Interviewer: What surface does the binder cover?

Designer: A mostly helical face of the anti-anti-sigma regulatory factor from Methylogaea oryzae, where hydrophobic side chains lie among several arginines. All structures and outcomes here are model predictions, with no experimental testing behind them.

Interviewer: The target's sequence is: MGFIGRISKFESADKNTLFVRVHSRFDFRLQREFRAACHVRRYRRYVIDLGGIDCIDSAALGMLMLLYRHAGEDRRAIALIQCGSEVLEILRIARFGQFFEIAGLDAPGERSEDRSLCFAV

The starting binder, an 88-residue miniprotein, is: MSEKEKFIKEAERMLAELEEALEKAEELDEEEEERLFAKFYESFFRHWIKYIKEFEDDDEDELKELFKLFIKFFQKLDKYFDDEDDDD

Co-folded model of the target and the binder:
């Protein structure tokens, strides 16, 4: 087990849920690896941990949209968790909450350090 | 033509441009391809955000239809990479 891979995955004990964590930049270069991790079969539920990234770009949003279709177009099938405030804001602007369950850090609404977006939208 | 129809028509035009670019992508090196495709992703997402801002009270069904068009666009990009990597 090393840190060569940019994505970690494991199954729940009942094998109905796939847990995925993105460890690097979530951008276009991960497309093949993300597909290989998530699209090899259909799970009842996907939990995508975005706690290791501080930004998300348009290609990553596209990858999530493709997963939504793969999972049966059910907004309860995919949870995006551990979203930082910048990622949460991007997902909110894009209205991805209509297609995904989204959970992040419960920020009190005050921003103390990170105030920049990774890209303009 | 309604404002919503203009947005859908533009998205369809962007998809046609992608299809034409894919026919020529074999002449590009890998870094040129990545830059080109990143720009297409960016363009479609910006168009998505512009639509949402313009039609904030849009019907859920219309938003889903535009979302499905964007999925089709991203499927073409994803399939291109699979075909390129599987030709060996």
């Amino acid at each position: 087990m090393g840190f060569i891979g940019r994505i970690s995955k494991f199954e729940s004990a009942d094998k109905n849920t796939l847990f995925v964590r993105v460890h690097s930049r979530f951008d276009f270069r991960l497309q093949r690896e993300f597909r290989a991790a998530c699209h090899v079969r259909r799970y009842r539920r996907y939990v995508i941990d975005l706690g290791g990234i501080d930004c998300i770009d348009s290609a990553a949003l596209g990858m999530l949209m493709l997963l939504y279709r793969h999972a049966g177009e059910d907004r309860r099938a995919i949870a995006l968790i551990q979203c930082g405030s910048e990622v949460l804001e991007i997902l909110r602007i894009a209205r991805f909450g209509q297609f995904f369950e989204i959970a992040g850090l419960d920020a009190p609404g005050e921003r103390s350090e990170d105030r920049s977006l990774c890209f303009a939208v | 033509m309604s404002e919503k129809e203009k947005f859908i028509k533009e998205a369809e035009r962007m998809l046609a441009e992608l299809e034409e670019a894919l026919e020529k992508a074999e002449e590009l090196d890998e870094e040129e391809e990545e830059r080109l495709f990143a720009k297409f992703y960016e363009s479609f997402f910006r168009h998505w955000i512009k639509y949402i801002k313009e039609f904030e009270d849009d019907d859920e069904d219309e938003l889903k239809e535009l979302f499905k068009l964007f999925i089709k666009f991203f499927q073409k990009l994803d399939k291109y990479f699979d075909d390129e990597d599987d030709d060996d």

Each variant is compared with the parent, the best design so far. What about binder isoleucine 71 to leucine?

Designer: Ile71 rests against the target's Met65 and Arg69. The replacement is predicted to be advantageous and carries forward. Leucine only grazes those residues and Glu73, while binder Glu33 gains a salt bridge to target Arg32. Leucine may suit the helix better, but its contacts don't explain the gain.

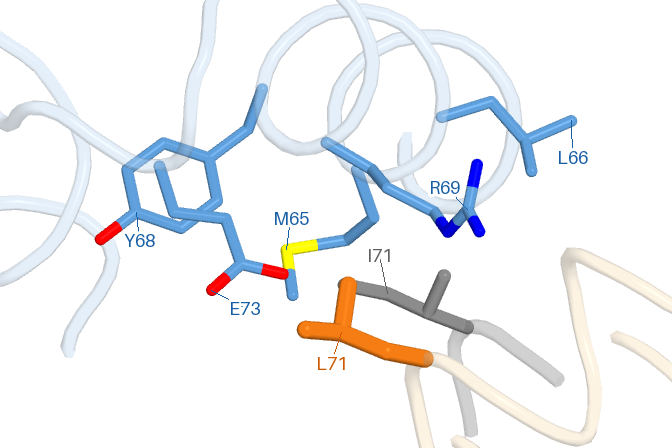
Isoleucine 71 to leucine near Met65, Tyr68 and Arg69, with the old side chain gray, the new one orange and target residues blue. These views use one predicted model apiece and draw its polar contacts as dashes; the discussion ignores those that don't recur across predictions.

Interviewer: And phenylalanine 37 to methionine with tyrosine 41 to methionine?

Designer: Phe37 has no stable target contact, while Tyr41 lies against the target's Phe28, Ser58, Ala59 and Gly62 and hydrogen-bonds to Gln31. The pair is predicted to diminish binding, so the parent stays. Both methionines touch Phe28, but Met41 loses Ser58, Gly62 and the hydrogen bond, suggesting that tyrosine's ring and hydroxyl matter.

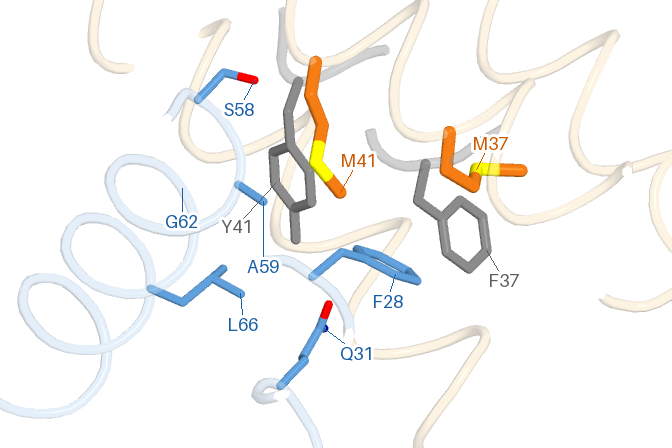
Tyrosine 41 and phenylalanine 37 to methionine, near target Phe28, Gln31 and Ala59.

Interviewer: What about isoleucine 52 to proline with aspartate 78 to leucine?

Designer: Ile52 touches the target's Ala94 and Arg95; Asp78 touches Leu66 and forms a salt bridge with Arg35. This variant is predicted to be severely damaging and is dropped. No reliable bound structure emerges. Proline could disrupt the helix, and leucine cannot pair with arginine, so either might be responsible.

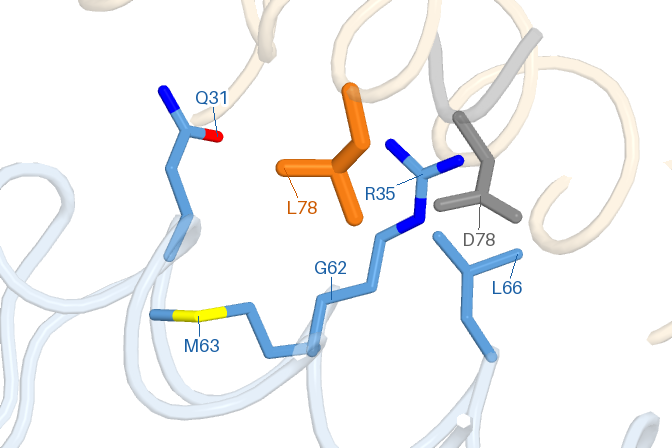
Aspartate 78 to leucine, near target Arg35 and Leu66.

Interviewer: Glutamate 34 to tryptophan with phenylalanine 74 to isoleucine?

Designer: Glu34 leans on target Phe28, and Phe74 covers Gly62, Met65 and Leu66. Together the replacements are predicted to diminish binding sharply, and neither is kept. The binder's placement becomes uncertain. Tryptophan may crowd a polar edge, or isoleucine may underfill the ring's space.

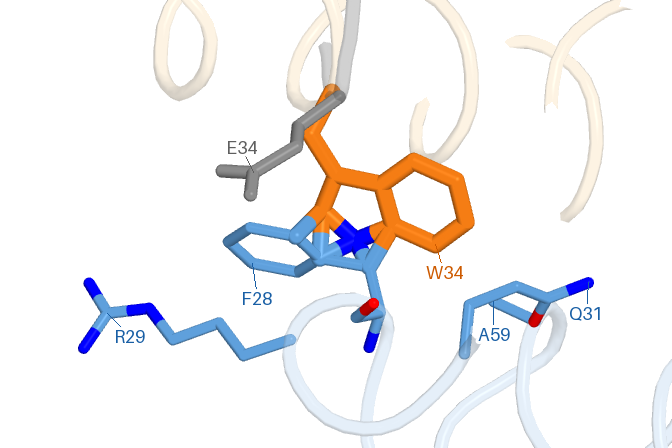
Glutamate 34 to tryptophan, near target Phe28, Arg29 and Gln31.

Interviewer: How about glutamate 30 to tryptophan with phenylalanine 37 to tyrosine?

Designer: Glu30 just brushes target Arg32, and Phe37 has no lasting contact. The combination is predicted to be highly damaging, so the parent stands. The complex cannot be modelled with confidence. Losing an acid near Arg32 might hurt, but such sparse contacts don't account for so large an effect.

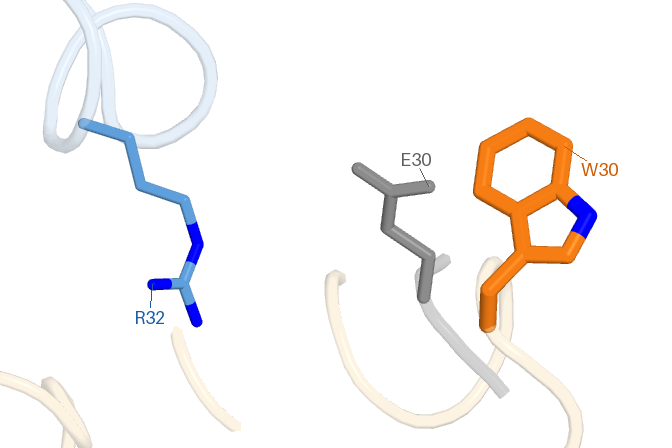
Glutamate 30 to tryptophan, near target Arg32.

Interviewer: What does glutamate 34 to isoleucine do alone?

Designer: Glu34 sits against target Phe28. Its replacement is predicted to diminish binding greatly and is discarded, with no dependable binding arrangement. This edit is isolated, so I infer that the position, near the target's Arg29 and Arg32, prefers a polar side chain to a branched hydrophobic one.

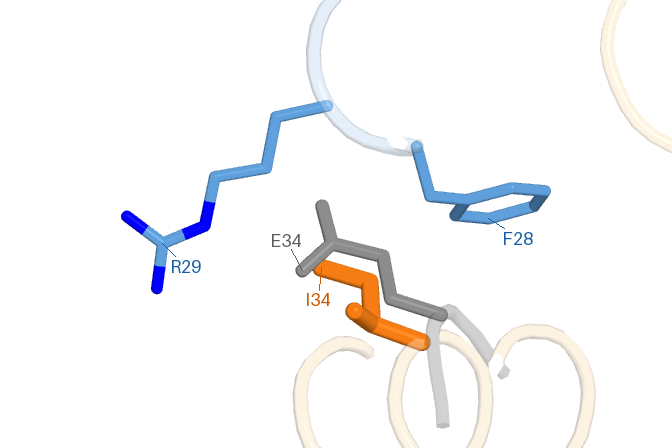
Glutamate 34 to isoleucine, near target Phe28 and Arg29.

Interviewer: And phenylalanine 37 to tryptophan with phenylalanine 67 to tyrosine?

Designer: Phe37 is largely free of the target, whereas Phe67 contacts its Met65, Tyr68 and Phe99. The pair is predicted to be tolerated, with no clear gain, so the parent remains. Trp37 skims Gln31. Tyr67 keeps Phe99 and hydrogen-bonds to Gln98 but leaves Met65 and Tyr68, perhaps an even trade.

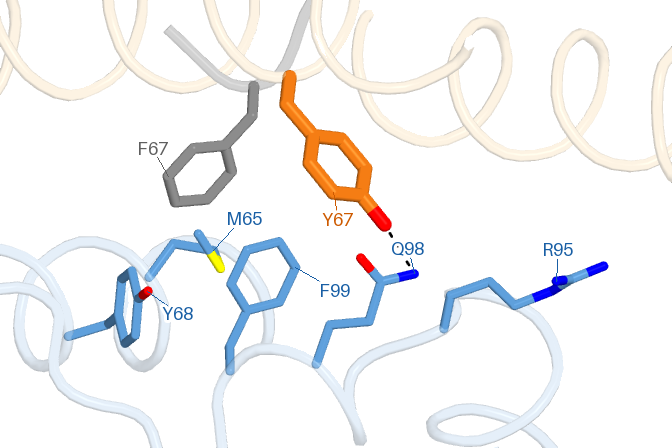
Phenylalanine 67 to tyrosine, near target Met65, Gln98 and Phe99.

Interviewer: Isoleucine 49 to phenylalanine with phenylalanine 70 to leucine?

Designer: Ile49 meets the target's Ile93 and Ala94; Phe70 has no consistent contact in this parent. These replacements are predicted to boost binding, and both carry forward. Phe49 also reaches Leu61, and Leu70 settles against Met65 and Phe99. The hydrophobic surface seems better filled, though I can't divide the credit.

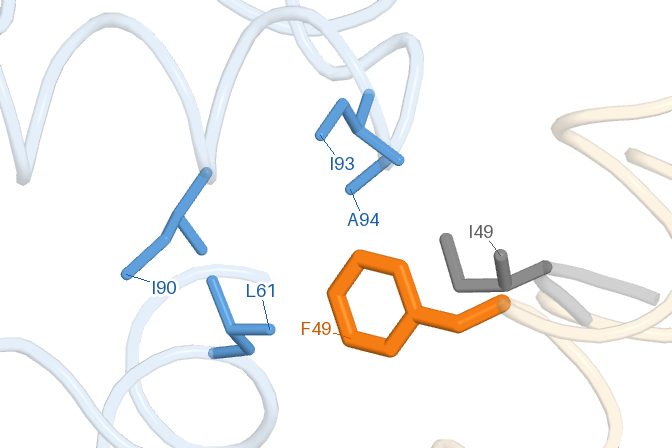
Isoleucine 49 to phenylalanine, near target Leu61, Ile93 and Ala94.

Interviewer: What about alanine 38 to methionine?

Designer: Ala38 lies against target Phe28. Methionine is predicted to be very damaging and is not kept. It adds a contact with Ala59, but binder Glu30 and Glu34 lose their hold on target Arg32, and a backbone hydrogen bond to Arg95 disappears. The longer side chain probably shifts the helix.

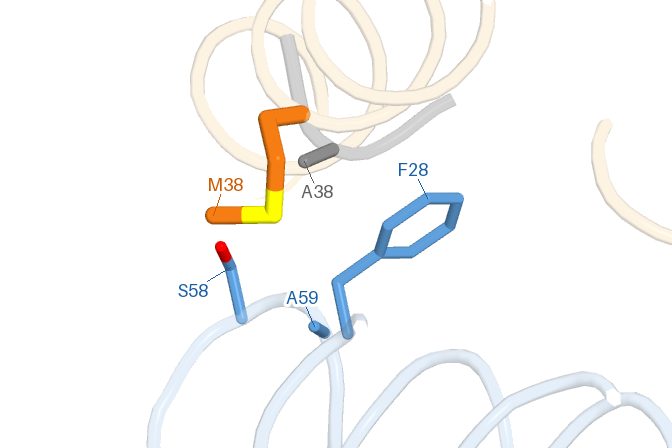
Alanine 38 to methionine, near target Phe28, Ser58 and Ala59.

Interviewer: And phenylalanine 55 to isoleucine?

Designer: Phe55, in a binder loop, has a backbone hydrogen bond with target Arg95. Isoleucine is predicted to be advantageous, and this variant becomes the parent. Ile55 hardly reaches Arg95. Elsewhere, binder Glu34 engages target Gln31 and binder Phe81 meets Leu66, while Tyr41 loses its hydrogen bond and Asp78 its Arg35 salt bridge. These mixed changes offer no clear explanation.

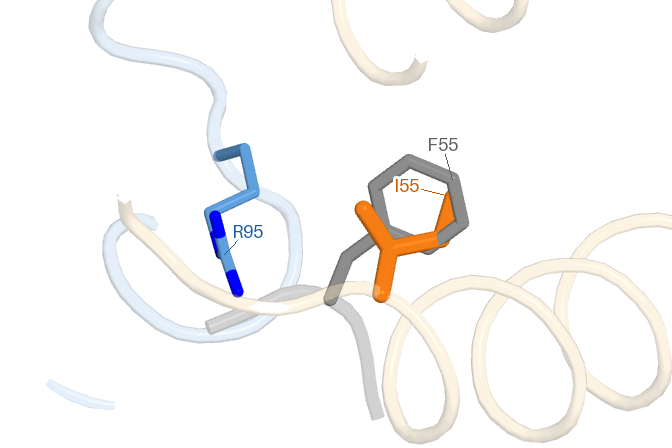
Phenylalanine 55 to isoleucine, near target Arg95.

Interviewer: How about glutamate 34 to glutamine with alanine 38 to asparagine?

Designer: Glu34 now has a backbone hydrogen bond with target Gln31 and a salt bridge to Arg32; Ala38 touches Phe28. The pair is predicted to boost binding and is retained. Gln34 gives up the salt bridge but hydrogen-bonds to Gln31, and Asn38 stays against Phe28. Binder Tyr41 and Asp78 recover their lost interactions. The amides may suit this polar edge, and neither appears to need a charge.

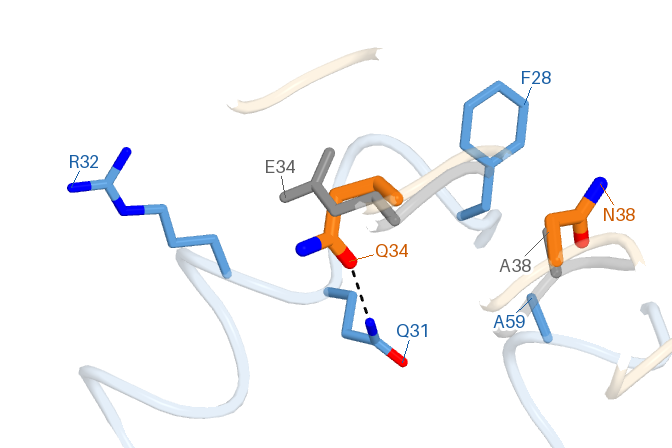
Glutamate 34 to glutamine and alanine 38 to asparagine, near target Phe28, Gln31 and Arg32.

Interviewer: Aspartate 57 to glutamate?

Designer: Asp57 forms a salt bridge from the binder's loop to target Arg95. The replacement is predicted to be neutral, leaving the parent in place. Glu57 makes only glancing contact with Arg95, while binder Glu33 pairs with target Arg32, which may compensate.

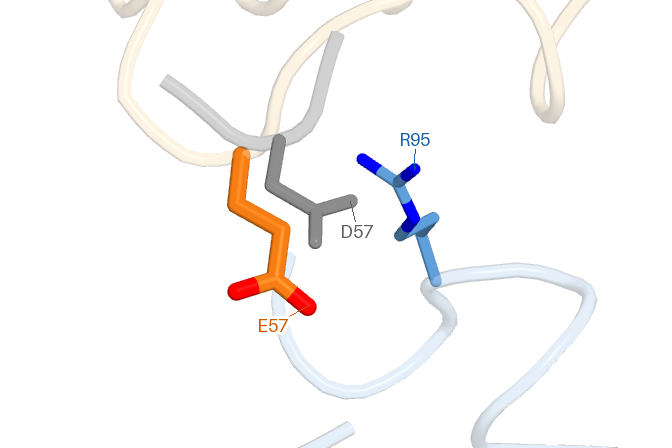
Aspartate 57 to glutamate, near target Arg95.

Interviewer: What about the binder's arginine 35 to lysine with aspartate 78 to glutamate?

Designer: Binder Arg35 touches target Phe28, and Asp78 pairs with the target's Arg35 and Arg69. Both together are predicted to be tolerated, without improving on the parent, which stays. Lys35 keeps Phe28; Glu78 keeps the Arg69 salt bridge and touches Leu66 but loses target Arg35. Preserving both charges probably limits the disturbance.

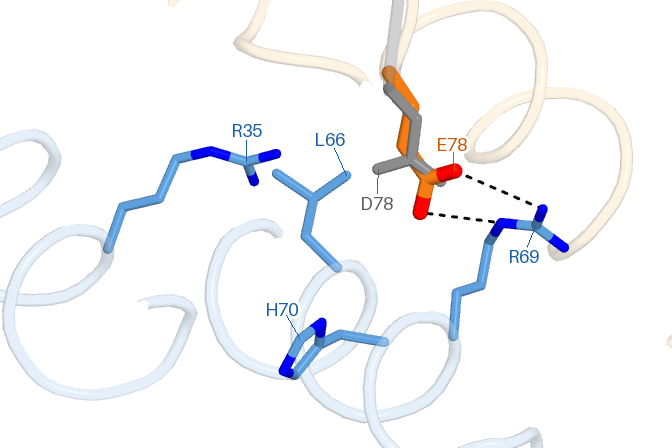
Aspartate 78 to glutamate, near target Arg35, Leu66 and Arg69.

Interviewer: And phenylalanine 49 to methionine?

Designer: Phe49 spans the target's Leu61, Ile93 and Ala94. Predicted binding is essentially unchanged, so phenylalanine stays. Met49 loses Leu61 but holds the other two, and binder Trp48 now leans on Ala94. The position apparently accepts a hydrophobic side chain without a ring.

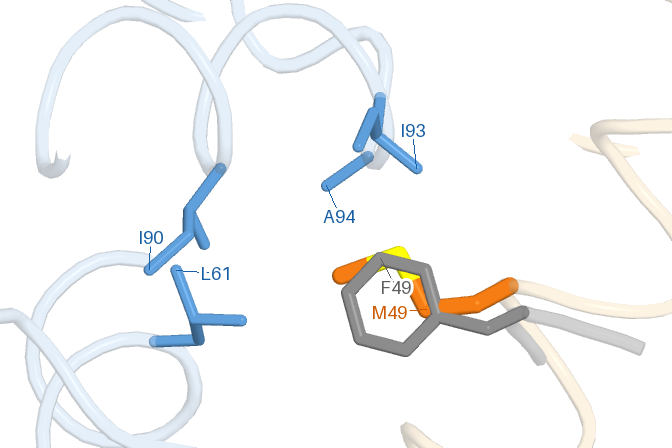
Phenylalanine 49 to methionine, near target Leu61, Ile93 and Ala94.

Interviewer: Tryptophan 48 to tyrosine with lysine 64 to asparagine?

Designer: Trp48 hydrogen-bonds to the backbone of target Ala94; Lys64 makes no regular contact. This variant is predicted to be advantageous and becomes the parent. Tyr48 keeps the bond and also nestles against Ala94, while Asn64 stays clear. Binder Gln34 trades its Gln31 hydrogen bond for one to the backbone of target Arg32. The smaller ring may fit better, though removing a positive charge could also help against these arginines.

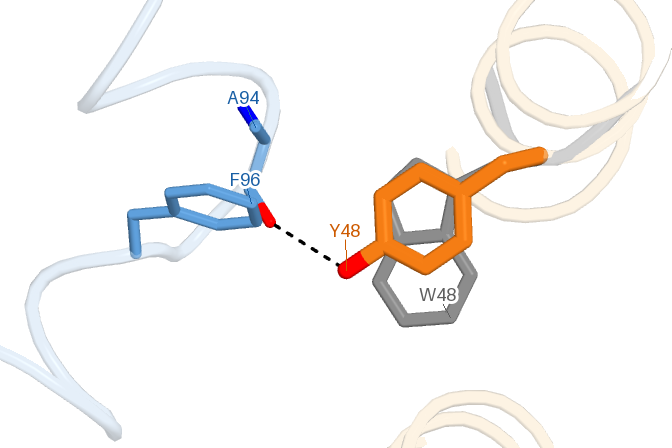
Tryptophan 48 to tyrosine, near target Ala94 and Phe96.

Interviewer: How about asparagine 38 to lysine with leucine 77 to methionine?

Designer: Asn38 contacts target Phe28, and Leu77 contacts Leu66. The pair is predicted to be damaging and is set aside. Lys38 still touches Phe28, but Met77 scarcely meets Leu66, and binder Glu30 and Gln34 lose their polar links to target Arg32. This resembles the methionine variant at 38, so length there may be the problem, although Met77 could contribute.

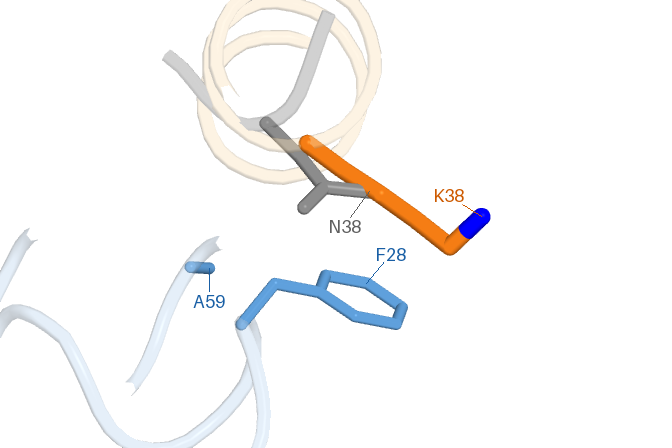
Asparagine 38 to lysine, near target Phe28 and Ala59.

Interviewer: And glutamine 34 to isoleucine with lysine 72 to aspartate?

Designer: Gln34 hydrogen-bonds to the backbone of the target's Arg29 and Arg32; Lys72 has no persistent contact. The replacements are predicted to diminish binding, so the parent holds. Ile34 touches Phe28 and Arg29 without those bonds, binder Glu30 loses Arg32, and Asp72 stays off the target. That fits the earlier isoleucine result, though it isn't isolated here.

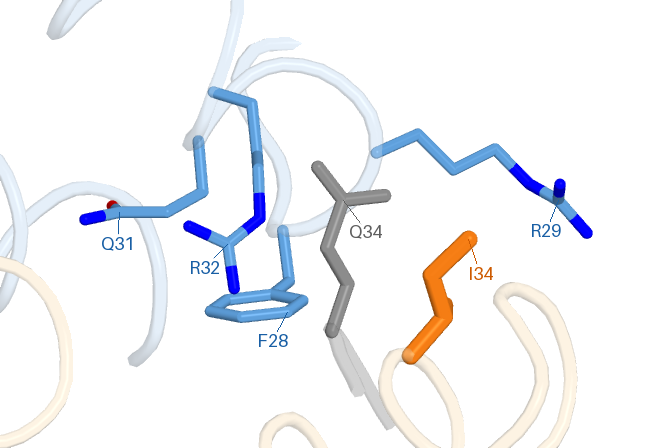
Glutamine 34 to isoleucine, near target Phe28, Arg29 and Arg32.

Interviewer: Which design is best overall?

Designer: The variant that introduces Tyr48 and Asn64, and inherits Gln34, Asn38, Phe49, Ile55, Leu70 and Leu71. It is predicted to bind far better than the starting design, with a confidently modelled interface.

Its sequence is: MSEKEKFIKEAERMLAELEEALEKAEELDEEEEQRLFNKFYESFFRHYFKYIKEIEDDDEDELNELFKLLLKFFQKLDKYFDDEDDDD

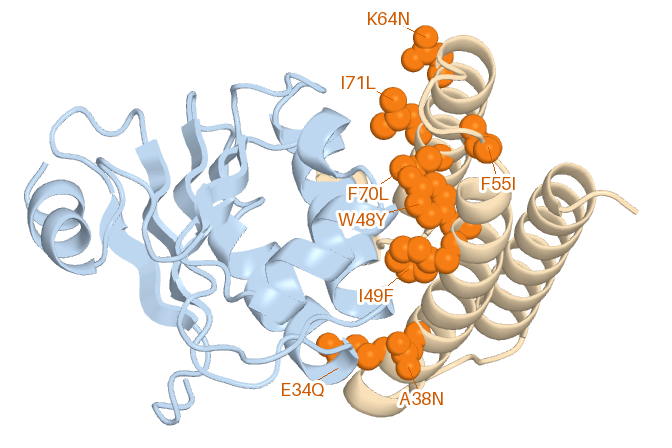
The final complex, with the target pale blue, the binder pale orange and side chains that differ from the start as orange spheres.

Interviewer: So what does this target want from a binder?

Designer: The predictions favor a hydrophobic center. Binder Phe45 and Phe74 cover the target's helix around Gly62, with Leu77 and Phe81 on Leu66. Phenylalanine or methionine at 49 meets target Ile93 and Ala94, while Phe67, Leu70 and Leu71 gather around Phe99. Tyrosines at 41 and 48 combine packing with hydrogen bonds to target Gln31 and the Ala94 backbone.

At the edges, they favor a polar side chain at binder position 34, a compact one at 38, and acids facing the target's arginines: Glu30 and Glu33 at Arg32, Asp57 at Arg95, and Asp78 at Arg35 and Arg69.

They argue most directly against isoleucine at 34 and methionine at 38. From paired replacements, they also tentatively disfavor proline at 52, lysine at 38, tryptophan at 30 or 34, and giving up the rings at 41 and 74 or the acid at 78.